The target is a carboxymuconolactone decarboxylase-like domain-containing protein from Pseudomonadota, possibly one domain of a longer chain. Its site is mostly helical, with loop segments from near both ends of the sequence, and mixes charged side chains with hydrophobic patches.

Target sequence: MQANRLRPAEISPELYSAVAKVDELTYQSTLGKALIELVKVRASQINGCAFCLNMHSKAARKAGNSEQKLYLLSAWKEAPIFTSRERAALGWTDALSRIAEIGAKDEHYSPLLAEFDEKEIVDLTLLIGLINLWNRLAIGMKYTLPNPAIDPT

The starting antibody Fv: VH: EVQLVQSGPEVKKPGASIKVSCRASGYTFKSYSMTWVRQAPGQGLEWMGWIFTVSGYTNSAQKFQGRVTMTTDTSTSTAYMEVRSLRSDDTAVYYCARRSFFFFFDDDSEYWGQGTLVTVSS VL: DIVMTQSPLSLPVTLGQPASISCRSSRGVFELFGFTFLNWFQQRPGQSPRRLIHNADETDSGVPDRFSGSGSRTDFTLKISRVEAEDVGVYYCMQESLFDQTFGQGTKVEIK

Modelled complex:
């Protein structure tokens, strides 16, 4: 039986709002909304966050990512639909979302140099940290999906 | 069914206080926040403030800070909003409304009380 | 503080014809998790307000499909595809953030 543990925005509004402000600023970056959402979906796949997948898959479609791209995202290494810029970001996302197992090796970092400037690399790294933070809140506090009519119990 | 039932209309003199109650039923009271909105005669809706029932945290519009107190009583599932130092321009219908941070309990409808007319006259 | 400006403030409409209401914010409306915290409310004469639209473009349960919302960032629109007699009332946009709510001035819809 799934029930919410705690609601962070209502329990700790000041800390929560600071995180929300970081989120707002990432959308003002030159990374672009389509890539930001793609990174958010991919990190959420790796961490198994149903809440974040539900929210960001919708946002990714609205931001211009095709349904086919999202269907293939879990196999991005083998899928030619992703650009070199997207592949560089996804490789970094995978490495940093599994950092305890993989680390951040030159093979993950070097592709970024061809696709992103220094500010964008830092912004991308912050974005990956941010979505992992959101995943931890949602998973740790057992966020439910916003469709209670599906729960028959 | 979700219901918000407010206390009845009141007439007050300038300088008095008013405490409007909003009794909730049909849902888990601490799972939702309560917002307070007023509407002066012939005017638009004006947000007054809200209370997060789970934590007791409140925030109010700047024009009401220092004059408005919002509280809850979880044992009776009732929210309260008090306005002190009433003036004639506080004459309005006062509404409570159940607020959800829609990420958790996605309820496509926002539920409102029936409104409480408060008339401030000398 | 964010300001929500509606236009027109008064909207006489012919039954069966479309209607459109604009809402402009003084800065970008709060967004989180791909949600835009912009709502539309209807207040019929003598009644409590009723939310019609949340997340800028999602209709609330039980709201007729002739109502739709659109827009992003600072510019939002509520449309009624075919106005019915029961649609008379005042319509409000409202932004919501983590700290506050702000209503527009309201748009009075009347049958001419």
């Amino acid at each position: 039986m799934q029930a919410n543990r705690l609601r962070p925005a209502e329990i700790s509004p000041e800390l929560y709002s600071a995180v929300a402000k970081v989120d707002e600023l990432t959308y003002q970056s030159t990374l672009g909304k389509a890539l930001i959402e793609l990174v958010k979906v991919r990190a959420s796949q790796i961490n198994g966050c149903a809440f974040c997948l539900n929210m960001h898959s919708k946002a990714a479609r609205k931001a211009g990512n095709s349904e086919q791209k999202l269907y293939l995202l879990s196999a991005w290494k083998e899928a030619p639909i992703f650009t070199s810029r997207e592949r560089a970001a996804l490789g970094w996302t995978d490495a940093l979302s599994r950092i305890a197992e993989i680390g951040a090796k030159d093979e993950h970092y070097s592709p970024l140099l061809a696709e992103f400037d220094e500010k964008e690399i830092v912004d991308l790294t912050l974005l990956i940290g941010l979505i992992n933070l959101w995943n931890r809140l949602a998973i740790g506090m057992k966020y439910t999906l916003p469709n209670p009519a599906i729960d028959p119990t | 069914e979700v219901q918000l039932v407010q206390s009845g209309p009141e007439v007050k003199k300038p300088g008095a206080s008013i405490k409007v109650s909003c009794r909730a039923s049909g849902y888990t009271f601490k799972s939702y926040s309560m917002t307070w909105v007023r509407q002066a005669p012939g005017q638009g809706l004006e947000w007054m403030g809200w209370i997060f029932t789970v934590s007791g945290y409140t925030n109010s519009a700047q024009k009401f800070q220092g004059r408005v107190t919002m509280t809850t009583d979880t044992s009776t599932s009732t929210a309260y909003m008090e306005v002190r130092s009433l003036r004639s321009d506080d004459t309005a219908v006062y509404y409570c409304a159940r607020r959800s941070f829609f990420f958790f309990f996605d309820d496509d409808s926002e539920y409102w009380g029936q409104g409480t007319l408060v008339t401030v006259s000398s | 503080d964010i300001v929500m400006t509606q236009s027109p403030l008064s909207l006489p409409v012919t039954l069966g014809q479309p209607a459109s209401i604009s809402c402009r914010s003084s800065r970008g409306v709060f967004e989180l998790f791909g949600f835009t915290f912009l709502n539309w409310f209807q207040q019929r004469p003598g009644q409590s307000p009723r939310r019609l639209i949340h997340n800028a473009d999602e209709t609330d349960s039980g709201v007729p499909d002739r109502f739709s919302g659109s827009g992003s960032r600072t510019d939002f629109t509520l449309k009624i595809s075919r106005v019915e007699a029961e649609d008379v009332g005042v319509y409000y946009c409202m932004q919501e953030s983590l700290f506050d709510q702000t209503f527009g001035q309201g748009t009075k819809v009347e049958i001419k």

All structures and binding effects here are computed, and none is measured. Numbering runs sequentially along each chain, without an antibody numbering scheme. Antibody residues are labelled heavy-chain or light-chain, and unlabelled residues belong to the target. Each round is compared with the template, the best design so far.

In round 1, light-chain F33I is predicted to destabilize the complex severely. The CDR-L1 phenylalanine lies against F51, M55 and W134; isoleucine keeps the last two but trades F51 for H56. A broad ring probably covers this aromatic patch better than a short, branched side chain.

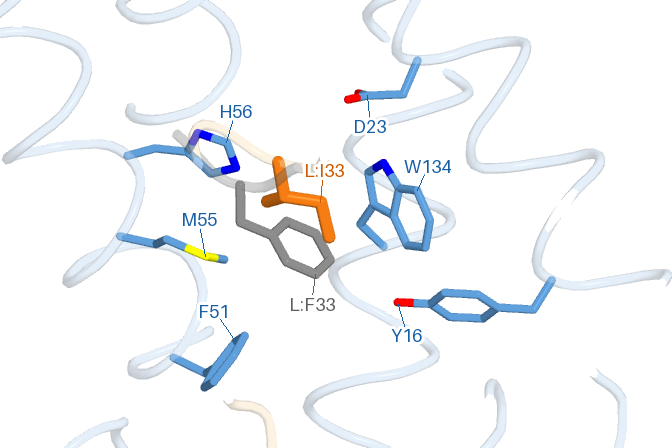
Light-chain F33I near F51, M55, H56 and W134, with the old side chain gray, the new one orange and target residues blue. Only one of the repeated predictions is pictured each time, with dashes for its possible hydrogen bonds; the text follows the consensus of the predictions, so the two can differ.

Round 2 combines heavy-chain F103M with light-chain F33L and G34W, and comes out far behind in the prediction. The methionine still meets F51 and the tryptophan reaches M55 and K58, but the leucine loses both F51 and W134. That echoes round 1, although the three effects cannot be separated.

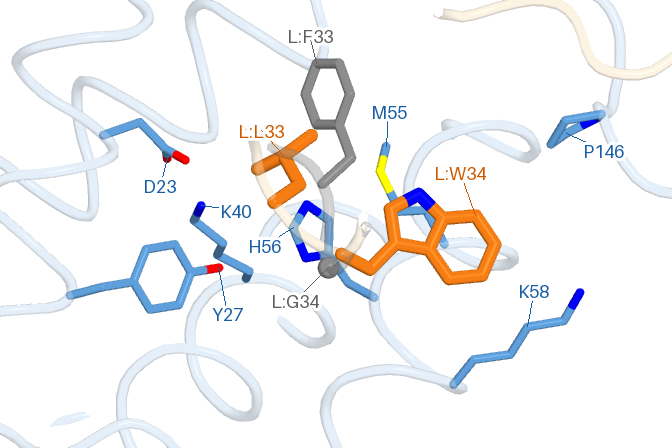
Light-chain F33L and G34W near M55, H56 and K58.

With heavy-chain F52D in round 3, predicted affinity increases. The CDR-H2 phenylalanine only rested against E10, while aspartate keeps that contact and forms a salt bridge with R7. The pose shifts, and heavy-chain R99 pairs with E10. These two charge pairs plausibly outweigh the contacts given up by heavy-chain V54 and S55. This design becomes the template.

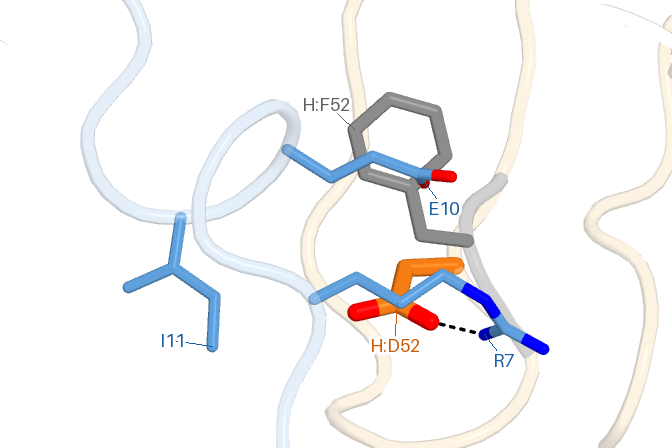
Heavy-chain F52D near R7, E10 and I11, with the old binder laid onto the new pose.

Round 4 introduces heavy-chain Y57F and F103G with light-chain L32N, and the modelled interface deteriorates sharply. Glycine abandons F51, T144, L145 and P146, the new phenylalanine leaves I11, and asparagine only grazes the surface that leucine covered around D23 and W134. The pose moves too. Losing hydrophobic packing in several places is the likely cost.

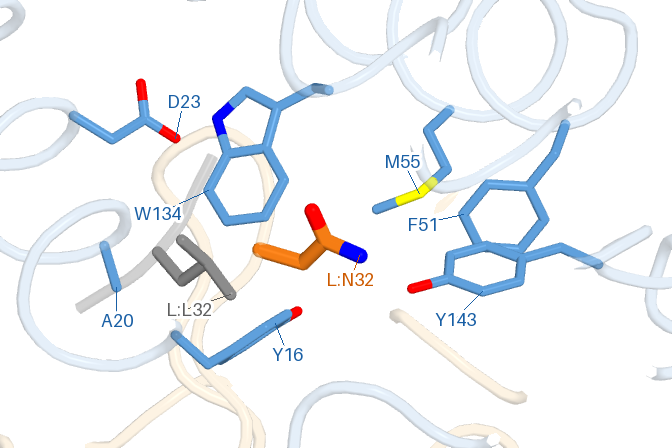
Light-chain L32N near A20, D23 and W134.

Heavy-chain S33G, T53P and D106P, in round 5, make the modelled interaction weaker. Glycine cannot supply the serine's hydrogen bond to E10, and the heavy-chain S31 backbone loses its bond to R7. The prolines replace residues that hardly reached the target, though they may alter loop shape.

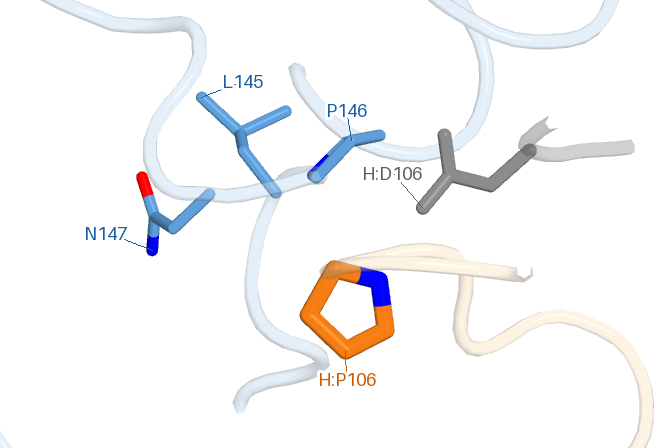
Heavy-chain D106P near P146 and N147, with the old binder laid onto the new pose.

Round 6 tries light-chain L98F in CDR-L3, and predicted affinity decreases. The ring adds A9 and A20 to the leucine's partners, Y16 and S17, but light-chain F30 loses A20 and light-chain L32 loses D23. The extra bulk seems to gain its contacts at its neighbours' expense.

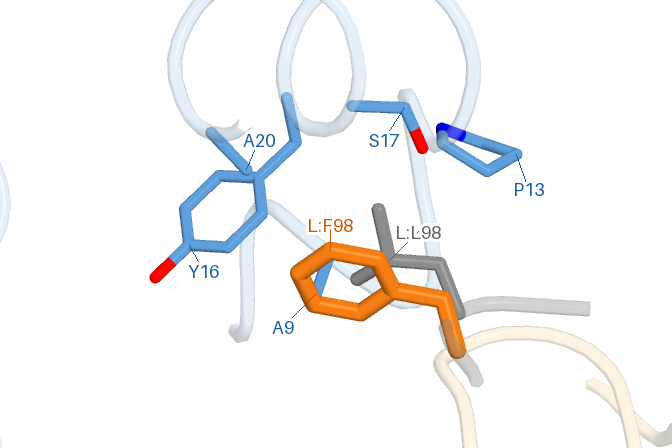
Light-chain L98F near A9, Y16, S17 and A20.

Heavy-chain S33N, round 7, comes out behind in the prediction. Asparagine hydrogen-bonds to both R7 and E10, where serine reached only E10, yet the heavy-chain S31 backbone bond to R7 disappears. This CDR-H1 position may need a hydroxyl small enough to leave the surrounding network intact.

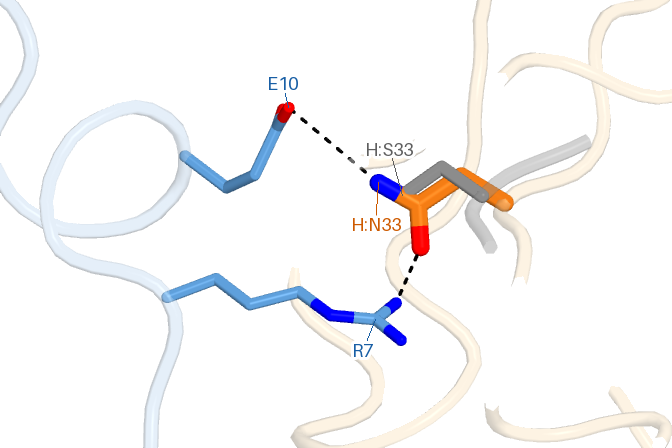
Heavy-chain S33N near R7 and E10.

In round 8, heavy-chain Y57F and R99Y with light-chain G34T are predicted to destabilize the complex. The phenylalanine holds I11 and the threonine settles against Y27, but tyrosine cannot replace the arginine's salt bridge to E10. Backbone hydrogen bonds to R7 and Y27 also go, so several polar losses may contribute.

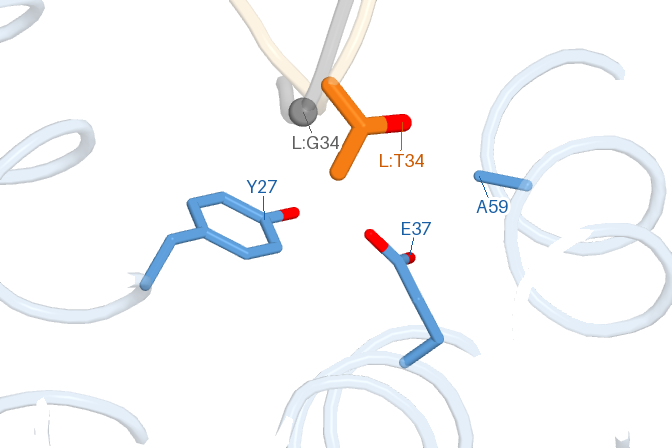
Light-chain G34T near Y27, E37 and A59.

The single substitution of round 9, light-chain L32K, makes the modelled interaction much weaker. Leucine fits against A20, D23 and W134, whereas lysine retains only W134 and forms no salt bridge with D23. Despite the nearby acid, this spot appears to favor a compact hydrophobic group.

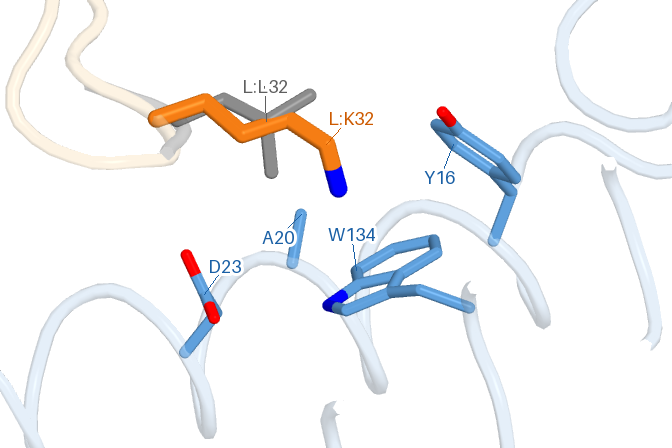
Light-chain L32K near Y16, A20, D23 and W134.

Round 10 brings heavy-chain D52E and Y57R with light-chain F99K, and the modelled interface deteriorates. Glutamate, one carbon longer than aspartate, loses the bridge to R7 and puts its charge near the equally negative E10. The new arginine bonds to the E10 backbone, but heavy-chain R99 loses its salt bridge, and the lysine leaves P13 and S17 behind.

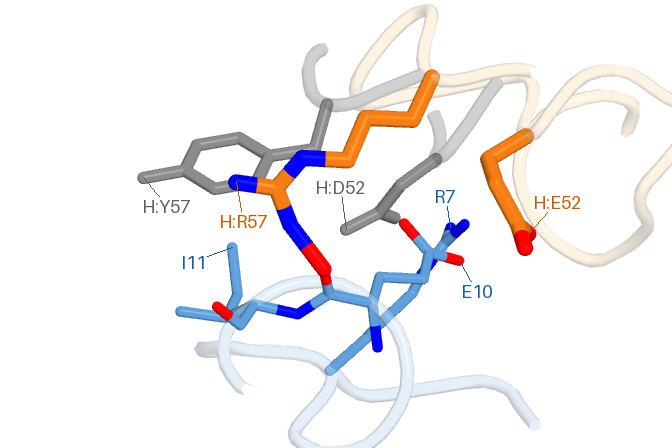
Heavy-chain D52E and Y57R near R7, E10 and I11.

With light-chain D57R, L98Y and F99L in round 11, predicted affinity decreases steeply. Reversing the CDR-L2 charge removes a salt bridge to K62. In CDR-L3, the tyrosine trades Y16 for P13, and the new leucine keeps P13 but loses S17. Any of these could contribute.

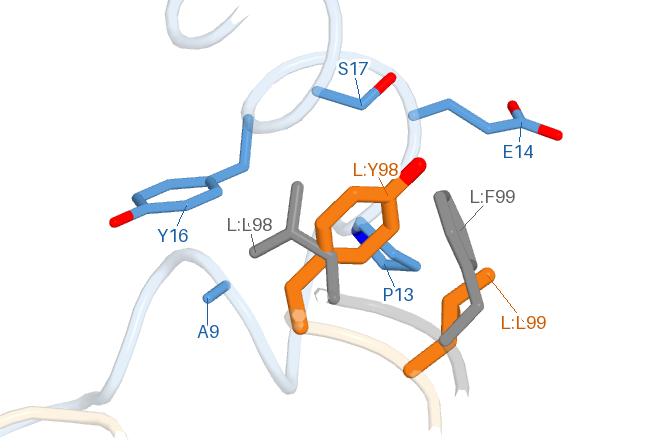
Light-chain L98Y and F99L near P13, Y16 and S17.

Heavy-chain D52W, in round 12, comes out behind in the prediction. Tryptophan leans on E10, but the salt bridges to R7 and E10 both vanish, and new contacts from neighbouring residues apparently do not compensate. Together with the phenylalanine and glutamate versions, this suggests that both charge and short reach matter here.

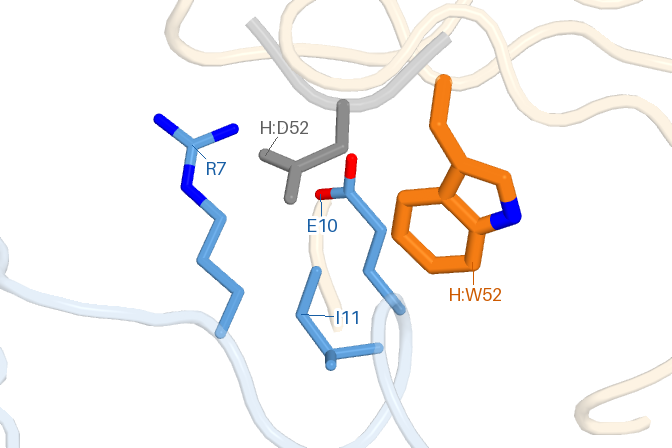
Heavy-chain D52W near R7, E10 and I11.

Round 13 combines heavy-chain F105D with light-chain F33Q and E58W, and the modelled interaction gets weaker. Glutamine keeps much of the ring's packing and adds hydrogen bonds to K40 and H56. However, the aspartate gives up M55, and the tryptophan exchanges a salt bridge with K62 for contact along K58, A59 and K62. The glutamine's own effect remains unknown.

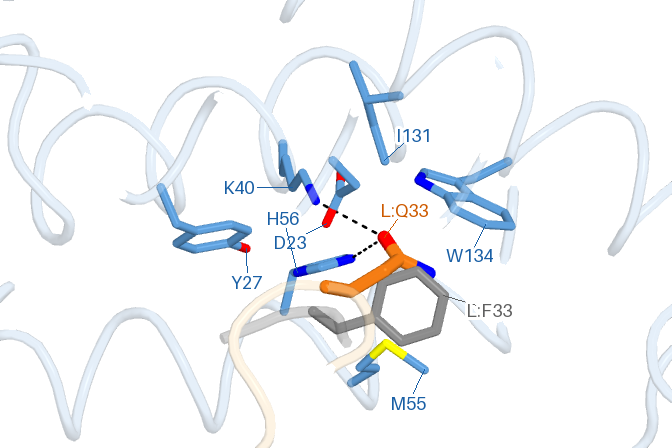
Light-chain F33Q near K40, M55, H56 and W134.

In round 14, light-chain L98V is predicted to stabilize the complex. Valine keeps Y16 and swaps S17 for P13, while heavy-chain F101 gains A9 and Y16. A smaller side chain probably leaves room for CDR-H3, consistent with the poorer showing of both aromatic replacements. The valine joins the template.

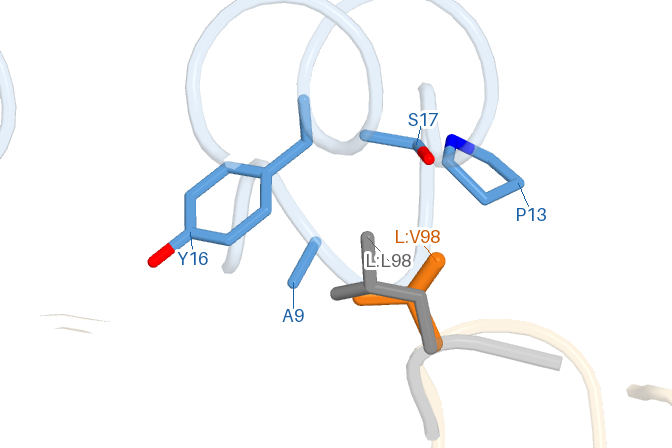
Light-chain L98V near A9, P13, Y16 and S17.

Round 15 makes heavy-chain S55T, Y57F and D106P, and the modelled interface deteriorates greatly. Threonine loses the serine's contact with I11 and proline leaves P146, while the phenylalanine touches E10 as well as I11. Heavy-chain D52 now lies close to the like charge of E10, and heavy-chain W50 loses its hydrogen bond there, suggesting a disturbed polar network.

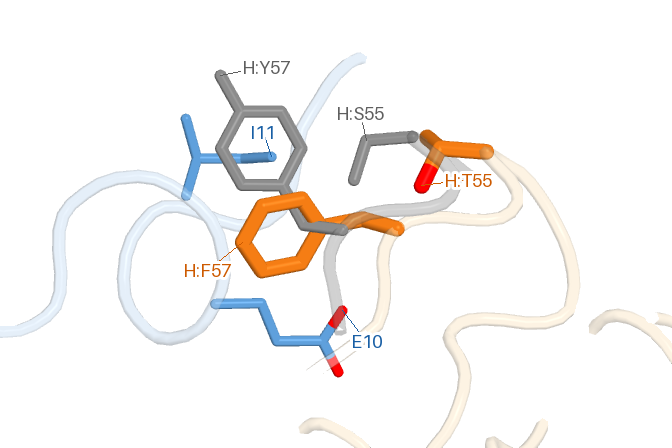
Heavy-chain Y57F and S55T near E10 and I11.

Round 16 makes heavy-chain Y57F, F104G and D106P, and predicted affinity increases. Heavy-chain F57 keeps I11, the proline leaves P146, and glycine replaces a ring that had no stable target contact. Heavy-chain F102 moves from R7 onto T144, L145 and P146, perhaps because CDR-H3 can adopt a different shape. Two substitutions are shared with round 15, so their context evidently matters, but none is tested alone. All three are kept.

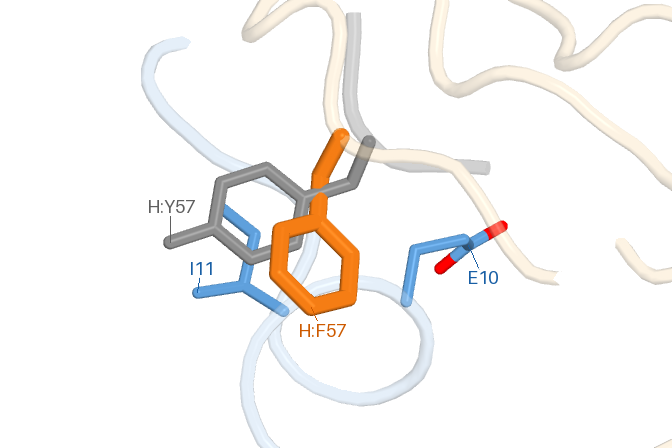
Heavy-chain Y57F near E10 and I11.

This last template is the best design overall and comes out far ahead of the start in the prediction, with a confidently modelled interface. It carries heavy-chain F52D, Y57F, F104G and D106P, and light-chain L98V.

Final sequences: VH: EVQLVQSGPEVKKPGASIKVSCRASGYTFKSYSMTWVRQAPGQGLEWMGWIDTVSGFTNSAQKFQGRVTMTTDTSTSTAYMEVRSLRSDDTAVYYCARRSFFFGFPDDSEYWGQGTLVTVSS VL: DIVMTQSPLSLPVTLGQPASISCRSSRGVFELFGFTFLNWFQQRPGQSPRRLIHNADETDSGVPDRFSGSGSRTDFTLKISRVEAEDVGVYYCMQESVFDQTFGQGTKVEIK

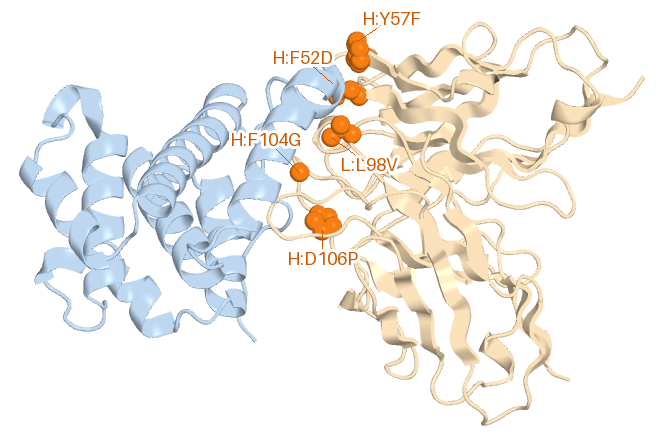
The final complex, with the target pale blue, the binder pale orange and side chains that differ from the start as orange spheres.

The predictions favor a binder that meets R7 and E10 with precisely placed polar groups: a short acid at heavy-chain 52, arginine at heavy-chain 99 and serine at heavy-chain 33. On the hydrophobic surface around W134, they favor leucine at light-chain 32 and phenylalanine at light-chain 33. Heavy-chain F102, F103 and F105 cover F51, M55 and the T144 to P146 loop, and an acid in CDR-L2 complements K62, though the support for these comes only from contacts and combined substitutions. Near P13 and Y16, a small hydrophobic residue suits light-chain 98, beside the ring of light-chain F99.

The predictions argue against bulk at light-chain 98, lysine at light-chain 32, aliphatic replacements at light-chain 33, and changes that break the salt bridges to R7 and E10. An added contact can also come with a poorer modelled interface when neighbouring residues lose theirs.